Biochemist: What surface does this 90-residue minibinder cover?

Structural biologist: A patch of strands, helices and loops on a nucleotidyltransferase domain-containing protein from the Terrabacteria group, where acidic side chains lie among hydrophobic ones.

Biochemist: The target sequence is: MDTYGLREEVTAFIVDQARECGIAKVVLFGSRASGRFSEKSDIDLAVYGASFDRYIGILDESCPTLLTFDFVDMSQEVGEGLRERIAQEGVVLYEVCEL

The starting binder is: SMSFEELMRRFLELARKHLGGLLSEGFTRAAASYIGFLAETSDDEDEVLRRALKNLRMQGVLTPEVEEKVKKLVKESMELAREYKAEQAQ

This is the structural model for those sequences.
Amino acid sequence: MDTYGLREEVTAFIVDQARECGIAKVVLFGSRASGRFSEKSDIDLAVYGASFDRYIGILDESCPTLLTFDFVDMSQEVGEGLRERIAQEGVVLYEVCEL
Amino acid sequence: SMSFEELMRRFLELARKHLGGLLSEGFTRAAASYIGFLAETSDDEDEVLRRALKNLRMQGVLTPEVEEKVKKLVKESMELAREYKAEQAQ
């Protein structure tokens, strides 16, 4: 299983809090998603849906990691090149399931 | 005392002051939200600035002029965040 250099408890926290906050989708992008990361690389997350501010606050404050998050709110304006990179290279970590 | 909603509005006012006319309204709102978040959650101005500039660079909108304005925006946003935090601690 590809972990993108993240401990399982970190990935689980990202996913669990996305569900708890009612986030629609979370996509890992950047160096970790493309495989060009070091152990110290930031965790780049594109976040879809409402409650962005609450979700990112919880992650930055409480996620069990010393790594820095970088967040992109996909409900706001996003640079065309960045949106394309997220679509092409991104790894979906969480997406709300219908039914 | 200042509510969280008023704090967010004031972060947006600061962003419009410094970035209005350089960035679209949409990017200005996104920058205000993210820089406001960084200013509220960190006391380290250099780190806030580093994260803010990285975000704008990833967005493809970072120019020397935008960078200079973001330095001022970060400073003022952190000053505002410190005032808010001081009120909440009382």
């Amino acid at each position: 299983m590809d972990t993108y250099g993240l401990r399982e408890e970190v990935t689980a926290f990202i996913v669990d809090q996305a569900r708890e906050c009612g986030i629609a989708k979370v996509v890992l992008f950047g160096s970790r998603a493309s495989g060009r990361f070091s152990e110290k690389s930031d965790i780049d997350l594109a976040v879809y849906g409402a409650s962005f501010d609450r979700y990112i606050g919880i992650l930055d404050e409480s996620c069990p990691t010393l790594l820095t998050f970088d967040f992109v709110d996909m409900s706001q304006e996003v640079g065309e090149g960045l949106r394309e990179r997220i679509a092409q290279e991104g790894v979906v970590l969480y997406e709300v399931c219908e039914l | 005392s200042m509510s969280f909603e008023e704090l967010m509005r004031r972060f947006l006012e600061l962003a419009r002051k410094h970035l209005g006319g350089l960035l679209s309204e949409g990017f200005t709102r996104a920058a205000a939200s993210y820089i406001g978040f960084l200013a509220e959650t960190s006391d380290d101005e250099d780190e806030v600035l580093r994260r803010a500039l990285k975000n704008l660079r990833m967005q493809g909108v970072l120019t020397p002029e935008v960078e200079e304005k973001v330095k001022k925006l970060v400073k003022e946003s952190m000053e505002l965040a410190r005032e808010y935090k001081a009120e909440q601690a009382q």

How should I read the results?

Structural biologist: All structures and outcomes here are computer predictions, not measurements.

Biochemist: Round 1 makes the binder substitution F27V. What does that phenylalanine touch?

Structural biologist: It sits on helix 2, against the target loop of E77, V78 and G79. The variant ranks worse than the start. Valine reaches only E77, probably because it is too short to cover the loop.

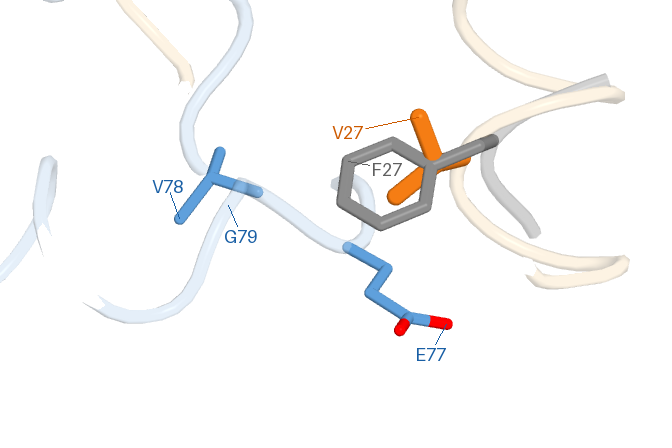
F27V beside target E77, V78 and G79, with the old side chain gray, the new one orange and target residues blue. Each close-up shows one of several predicted models, with close polar atoms joined by dashes; the text goes by what most predictions agree on, which may be fewer bonds.

Biochemist: Round 2 tries R51Y, on helix 3.

Structural biologist: R51 forms a salt bridge with target D60, rests against T68 and hydrogen-bonds to the F69 backbone. Tyrosine is predicted to be severely damaging, and the binder cannot be placed reliably. Losing a positive charge on this acidic patch is a likely cause.

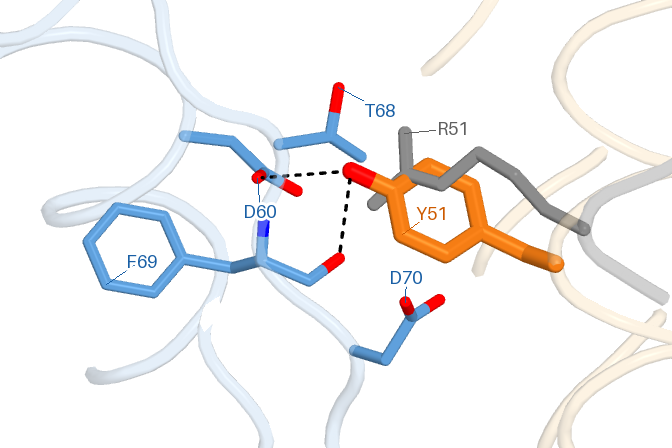
R51Y with target D60, T68, F69 and D70.

Biochemist: What about A30P+Q59H in round 3?

Structural biologist: A30 contacts target Q76, while Q59 hydrogen-bonds to the target's G79 backbone and touches L82. The pair ranks far worse, with no dependable binding geometry. Proline may distort helix 2, or histidine may miss the hydrogen bond; their effects cannot be separated.

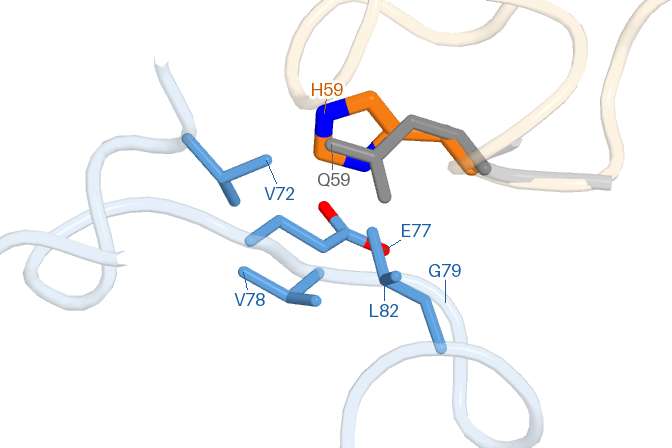
Q59H with target V72, E77, V78, G79 and L82.

Biochemist: Round 4 is S24D, in a binder loop.

Structural biologist: S24 hydrogen-bonds to target E77. The substitution is predicted to be neutral, so the start remains the running best. Aspartate makes no lasting contact, suggesting that this hydrogen bond contributes little.

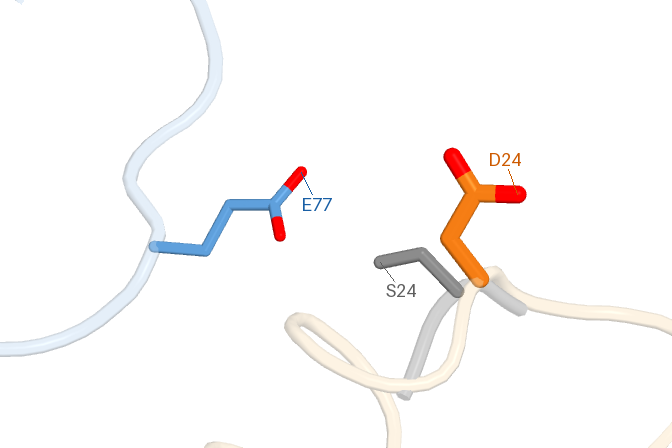
S24D beside target E77.

Biochemist: And F37Y in round 5?

Structural biologist: F37, on helix 2, lies against target I56, G57, D60 and F71. The modelled interface improves greatly, and this becomes the running best. Tyrosine still covers I56 and G57, loses the F71 contact, and hydrogen-bonds to D60 and the I56 backbone. Its hydroxyl apparently satisfies polar groups that phenylalanine can only sit beside.

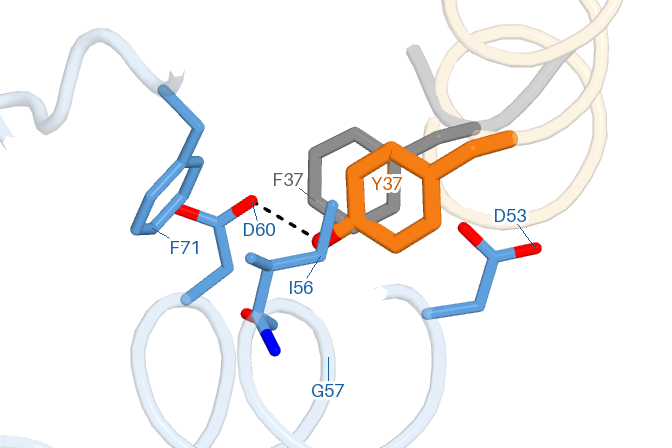
F37Y with target D53, I56, G57, D60 and F71.

Biochemist: Round 6 adds F4E+F27K to that design.

Structural biologist: F4, on helix 1, has no persistent target contact; F27 covers the target's E77 to G79 loop. This variant is expected to be a much weaker binder, and its placement is uncertain. Glutamate might destabilize the binder's own fold, and lysine might cover the loop poorly, but neither is tested alone.

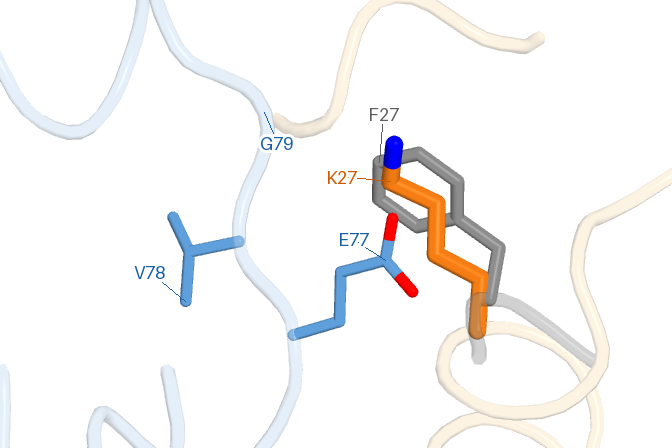
F27K with target E77, V78 and G79.

Biochemist: Round 7 combines F27M+Y37F.

Structural biologist: That changes the ring on the target loop and the hydroxyl bonded to target I56 and D60. It ranks worse than the running best. M27 touches E77 and V78 and makes a backbone hydrogen bond to E77, but misses G79, while F37 loses the hydroxyl's bonds. New hydrogen bonds from binder S33 and Y34, to target Q76 and the F71 backbone respectively, seem not to compensate.

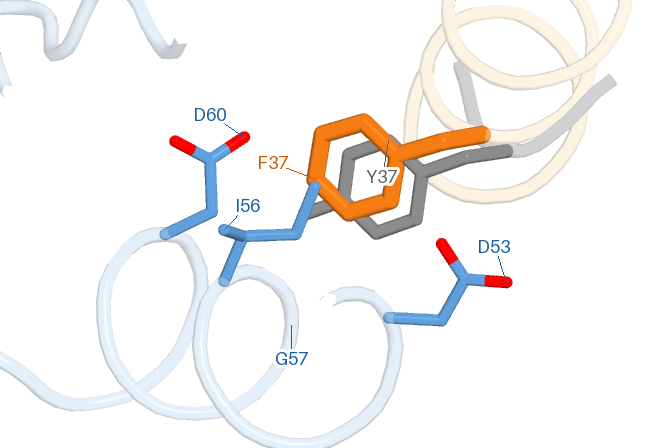
Y37F with target D53, I56, G57 and D60.

Biochemist: What does K54R do in round 8?

Structural biologist: K54, on helix 3, forms salt bridges with target D42, D44 and D70. Arginine is predicted to be deleterious. It keeps those bridges, but binder R50 loses its bridge to D42, and binder R51 leaves target T68. The bulkier head may disturb its neighbors, though the contacts give no clear explanation.

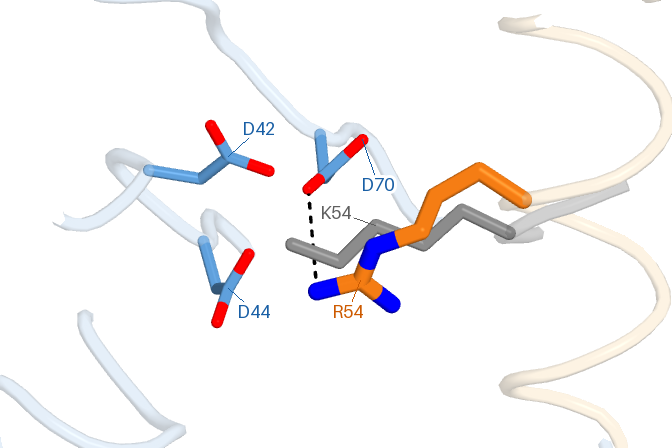
K54R with target D42, D44 and D70.

Biochemist: Round 9 is F27W+M58A.

Structural biologist: F27 lies on the target's E77 to G79 loop, and M58, on helix 3, meets target F29 and L82. The modelled interface deteriorates sharply, leaving no trustworthy arrangement. Tryptophan could crowd the loop, alanine could leave a hydrophobic gap, or both.

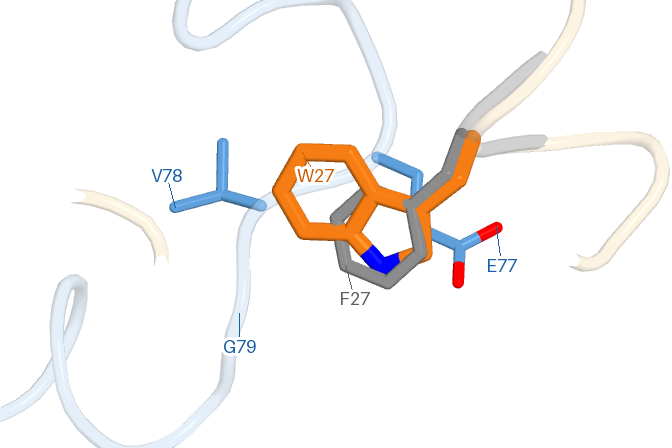
F27W, overlaid on the earlier design's pose, with target E77, V78 and G79.

Biochemist: How about E40R+E47R in round 10?

Structural biologist: Neither E40 on helix 2 nor E47 on helix 3 holds a target contact. The pair is predicted to be beneficial and joins Y37 in the running best. R40 forms a salt bridge with target D53, and R47 hydrogen-bonds to target T68. Binder S33 gains a hydrogen bond to target Q76, while binder R50 loses its bridge to target D42. Reversing these charges plausibly suits an acidic surface, though neither substitution can take the credit alone.

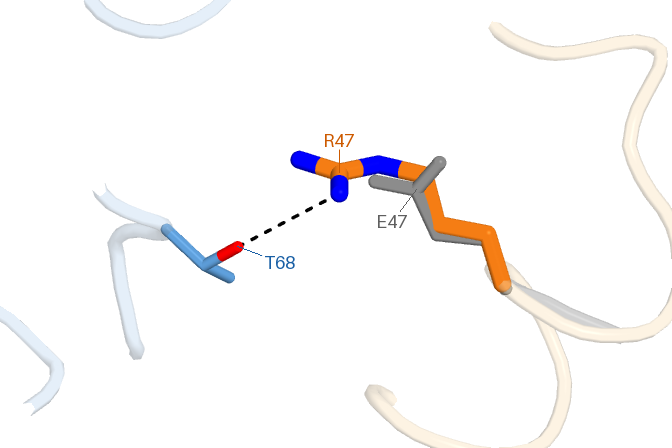
E47R beside target T68.

Biochemist: Round 11 tries Y37F+N55Q.

Structural biologist: Y37 bonds to target I56 and D60, and N55, on helix 3, to the target's F71 backbone. The result ranks far worse. Q55 keeps the backbone bond, but F37 offers only packing; binder Y34 also loses contact with target I56, and binder M58 its backbone hydrogen bond to target R85. The missing hydroxyl and longer amide may together shift the binder.

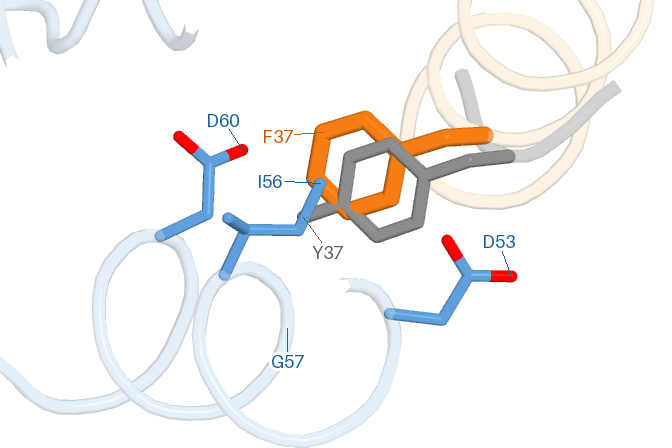
Y37F with target D53, I56, G57 and D60.

Biochemist: And S24T+Y34N in round 12?

Structural biologist: S24 bonds to target E77, and Y34, on helix 2, nestles against target I56 and F71. This is expected to be a weaker binder. Threonine retains the bond, whereas N34 has no consistent contact, so lost aromatic packing is the likelier, though unproven, cause.

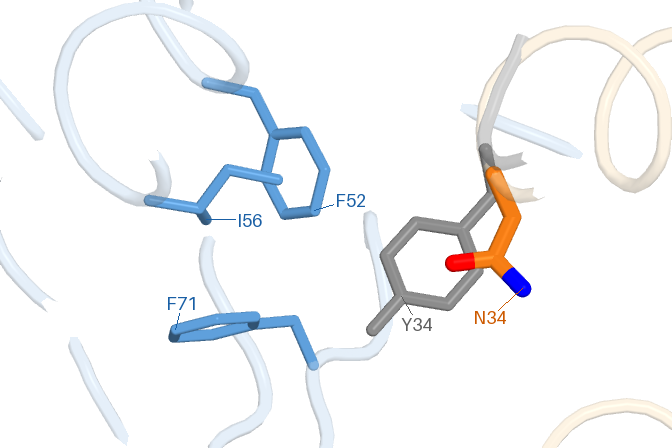
Y34N with target F52, I56 and F71.

Biochemist: Round 13 pairs F27L+Y37F.

Structural biologist: F27 covers the target loop, and Y37 bonds to target I56 and D60. The combination is predicted to be tolerated, ranking about level, and the running best stays. Leucine touches target E77 and V78, and F37 touches I56 and G57. The contacts don't explain why removing the hydroxyl shows no net cost here; leucine or the added arginines might compensate.

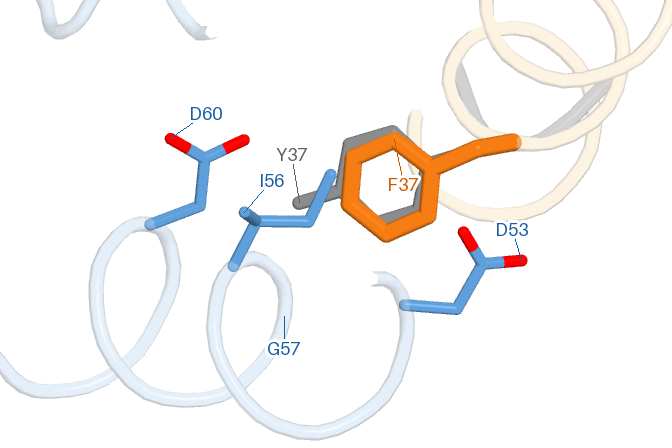
Y37F with target D53, I56, G57 and D60.

Biochemist: What happens with S24D+Q59W in round 14?

Structural biologist: S24 bonds to target E77, and Q59, on helix 3, engages the target's G79 backbone and L82. The pair is predicted to be strongly deleterious, with no reliable docking. Since S24D alone is neutral in the starting design, suspicion falls on tryptophan, which may be too bulky for glutamine's site.

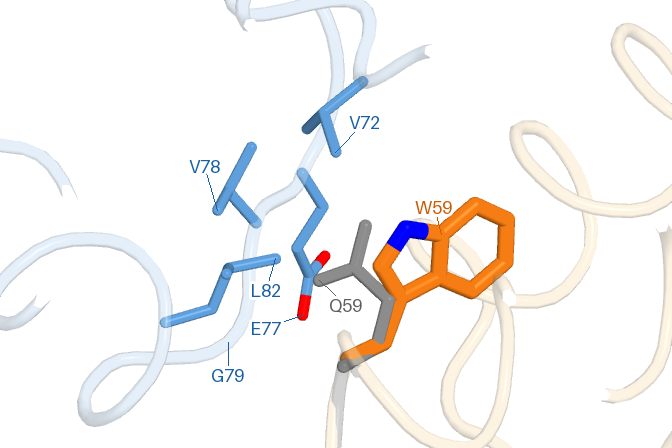
Q59W, overlaid on the earlier design's pose, with target V72, E77, V78, G79 and L82.

Biochemist: Round 15 puts R51Y into the present running best.

Structural biologist: R51 still engages target D60, T68 and the F69 backbone. Again the variant ranks far worse. Tyrosine leans on target T68 and D70 without the salt bridge or backbone bond, and binder S33, Y34 and M58 lose their links to target Q76, I56 and R85, respectively. Arginine's polar contacts appear to help seat the whole binder.

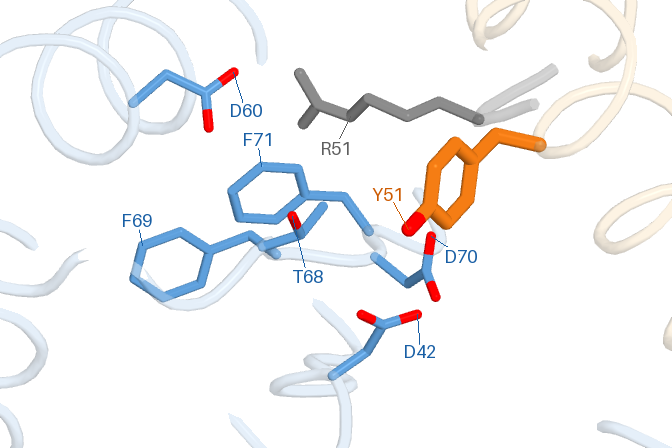
R51Y with target D42, D60, T68, F69, D70 and F71.

Biochemist: Round 16 is F27P.

Structural biologist: The ring being replaced spans target E77, V78 and G79. A much weaker binder is expected, and no convincing complex emerges. Proline offers less surface and lacks a backbone amide hydrogen, so it probably compromises both the packing and helix 2.

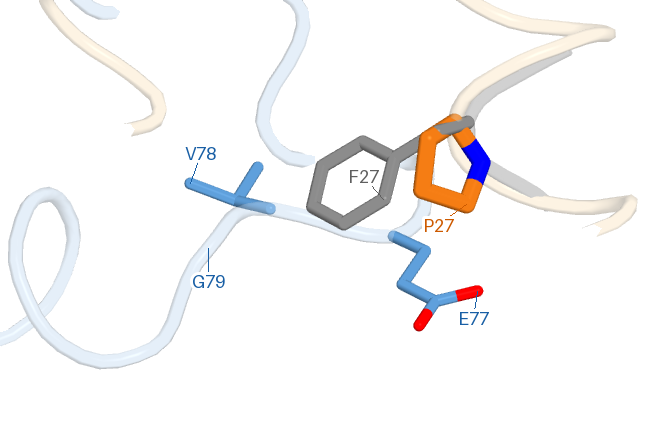
F27P with target E77, V78 and G79.

Biochemist: And Y34P in round 17?

Structural biologist: Y34 rests on target I56 and F71. The modelled interface deteriorates severely. P34 makes no stable contact, binder Y37 loses its bond to the I56 backbone, and binder R40 its bridge to target D53. Binder S33 switches from target Q76 to D53. Such changes along helix 2 suggest that proline bends or displaces it.

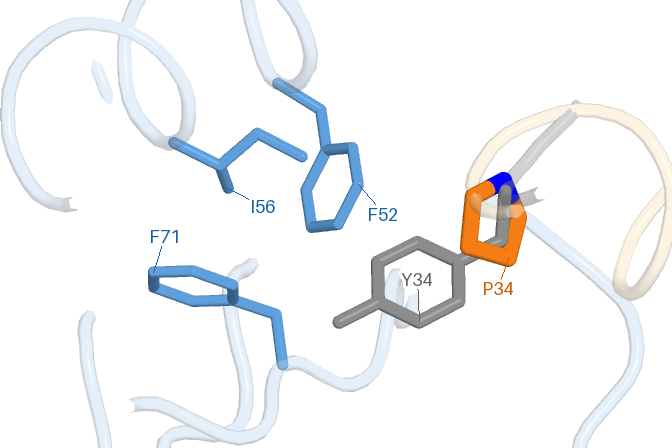
Y34P with target F52, I56 and F71.

Biochemist: Round 18 tries R51K.

Structural biologist: R51 links target D60, T68 and the F69 backbone. Lysine ranks worse. It keeps the backbone bond but pairs with target D70 instead of D60, and binder R47 loses its bond to T68. Charge seems to do part of the job, with arginine's reach and broad head supplying the rest.

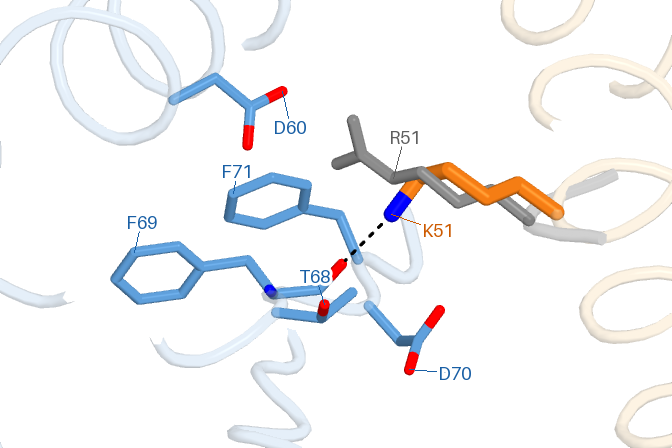
R51K with target D60, T68, F69, D70 and F71.

Biochemist: What about R29Q in round 19?

Structural biologist: Binder R29, on helix 2, only grazes target Q76. The variant ranks about the same, leaving the running best unchanged. Glutamine's contact is just as marginal, so this position probably matters little to the interface.

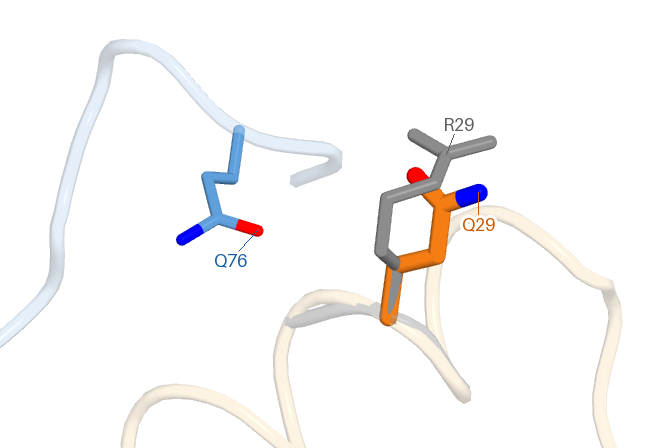
R29Q beside target Q76.

Biochemist: Which design is best overall?

Structural biologist: The one from round 10, carrying F37Y+E40R+E47R. It ranks far better than the start, and its interface is predicted with confidence.

Its sequence is: SMSFEELMRRFLELARKHLGGLLSEGFTRAAASYIGYLARTSDDEDRVLRRALKNLRMQGVLTPEVEEKVKKLVKESMELAREYKAEQAQ

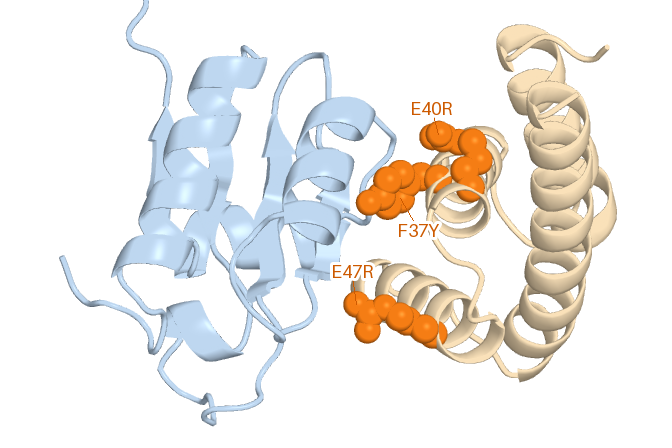
The whole final complex, with the target pale blue, the binder pale orange and the side chains that differ from the start as orange spheres.

Biochemist: So what does this target want from a binder?

Structural biologist: The predictions favor an interface carried by binder helices 2 and 3. On helix 2, they favor tyrosine at 37 for packing and hydrogen bonding around target I56 and D60, an aromatic ring at 34 over target I56 and F71, and a sizeable hydrophobic residue at 27 on the target loop. Phenylalanine suits 27, and leucine is tolerated there alongside F37.

They also favor positive charge facing the target's aspartates: arginine at 51, lysine at 54, and arginines at 40 and 47 as a pair. Binder N55, M58 and Q59 are best retained for their backbone bonds and packing, although each is changed only in combination. Positions 24 and 29 look permissive.

The predictions argue against proline in helix 2, small side chains at 27 or 34, tyrosine at 51 and probably bulky rings at 59. Even exchanging lysine and arginine at 51 or 54 is disfavored, so shape appears to count as well as charge.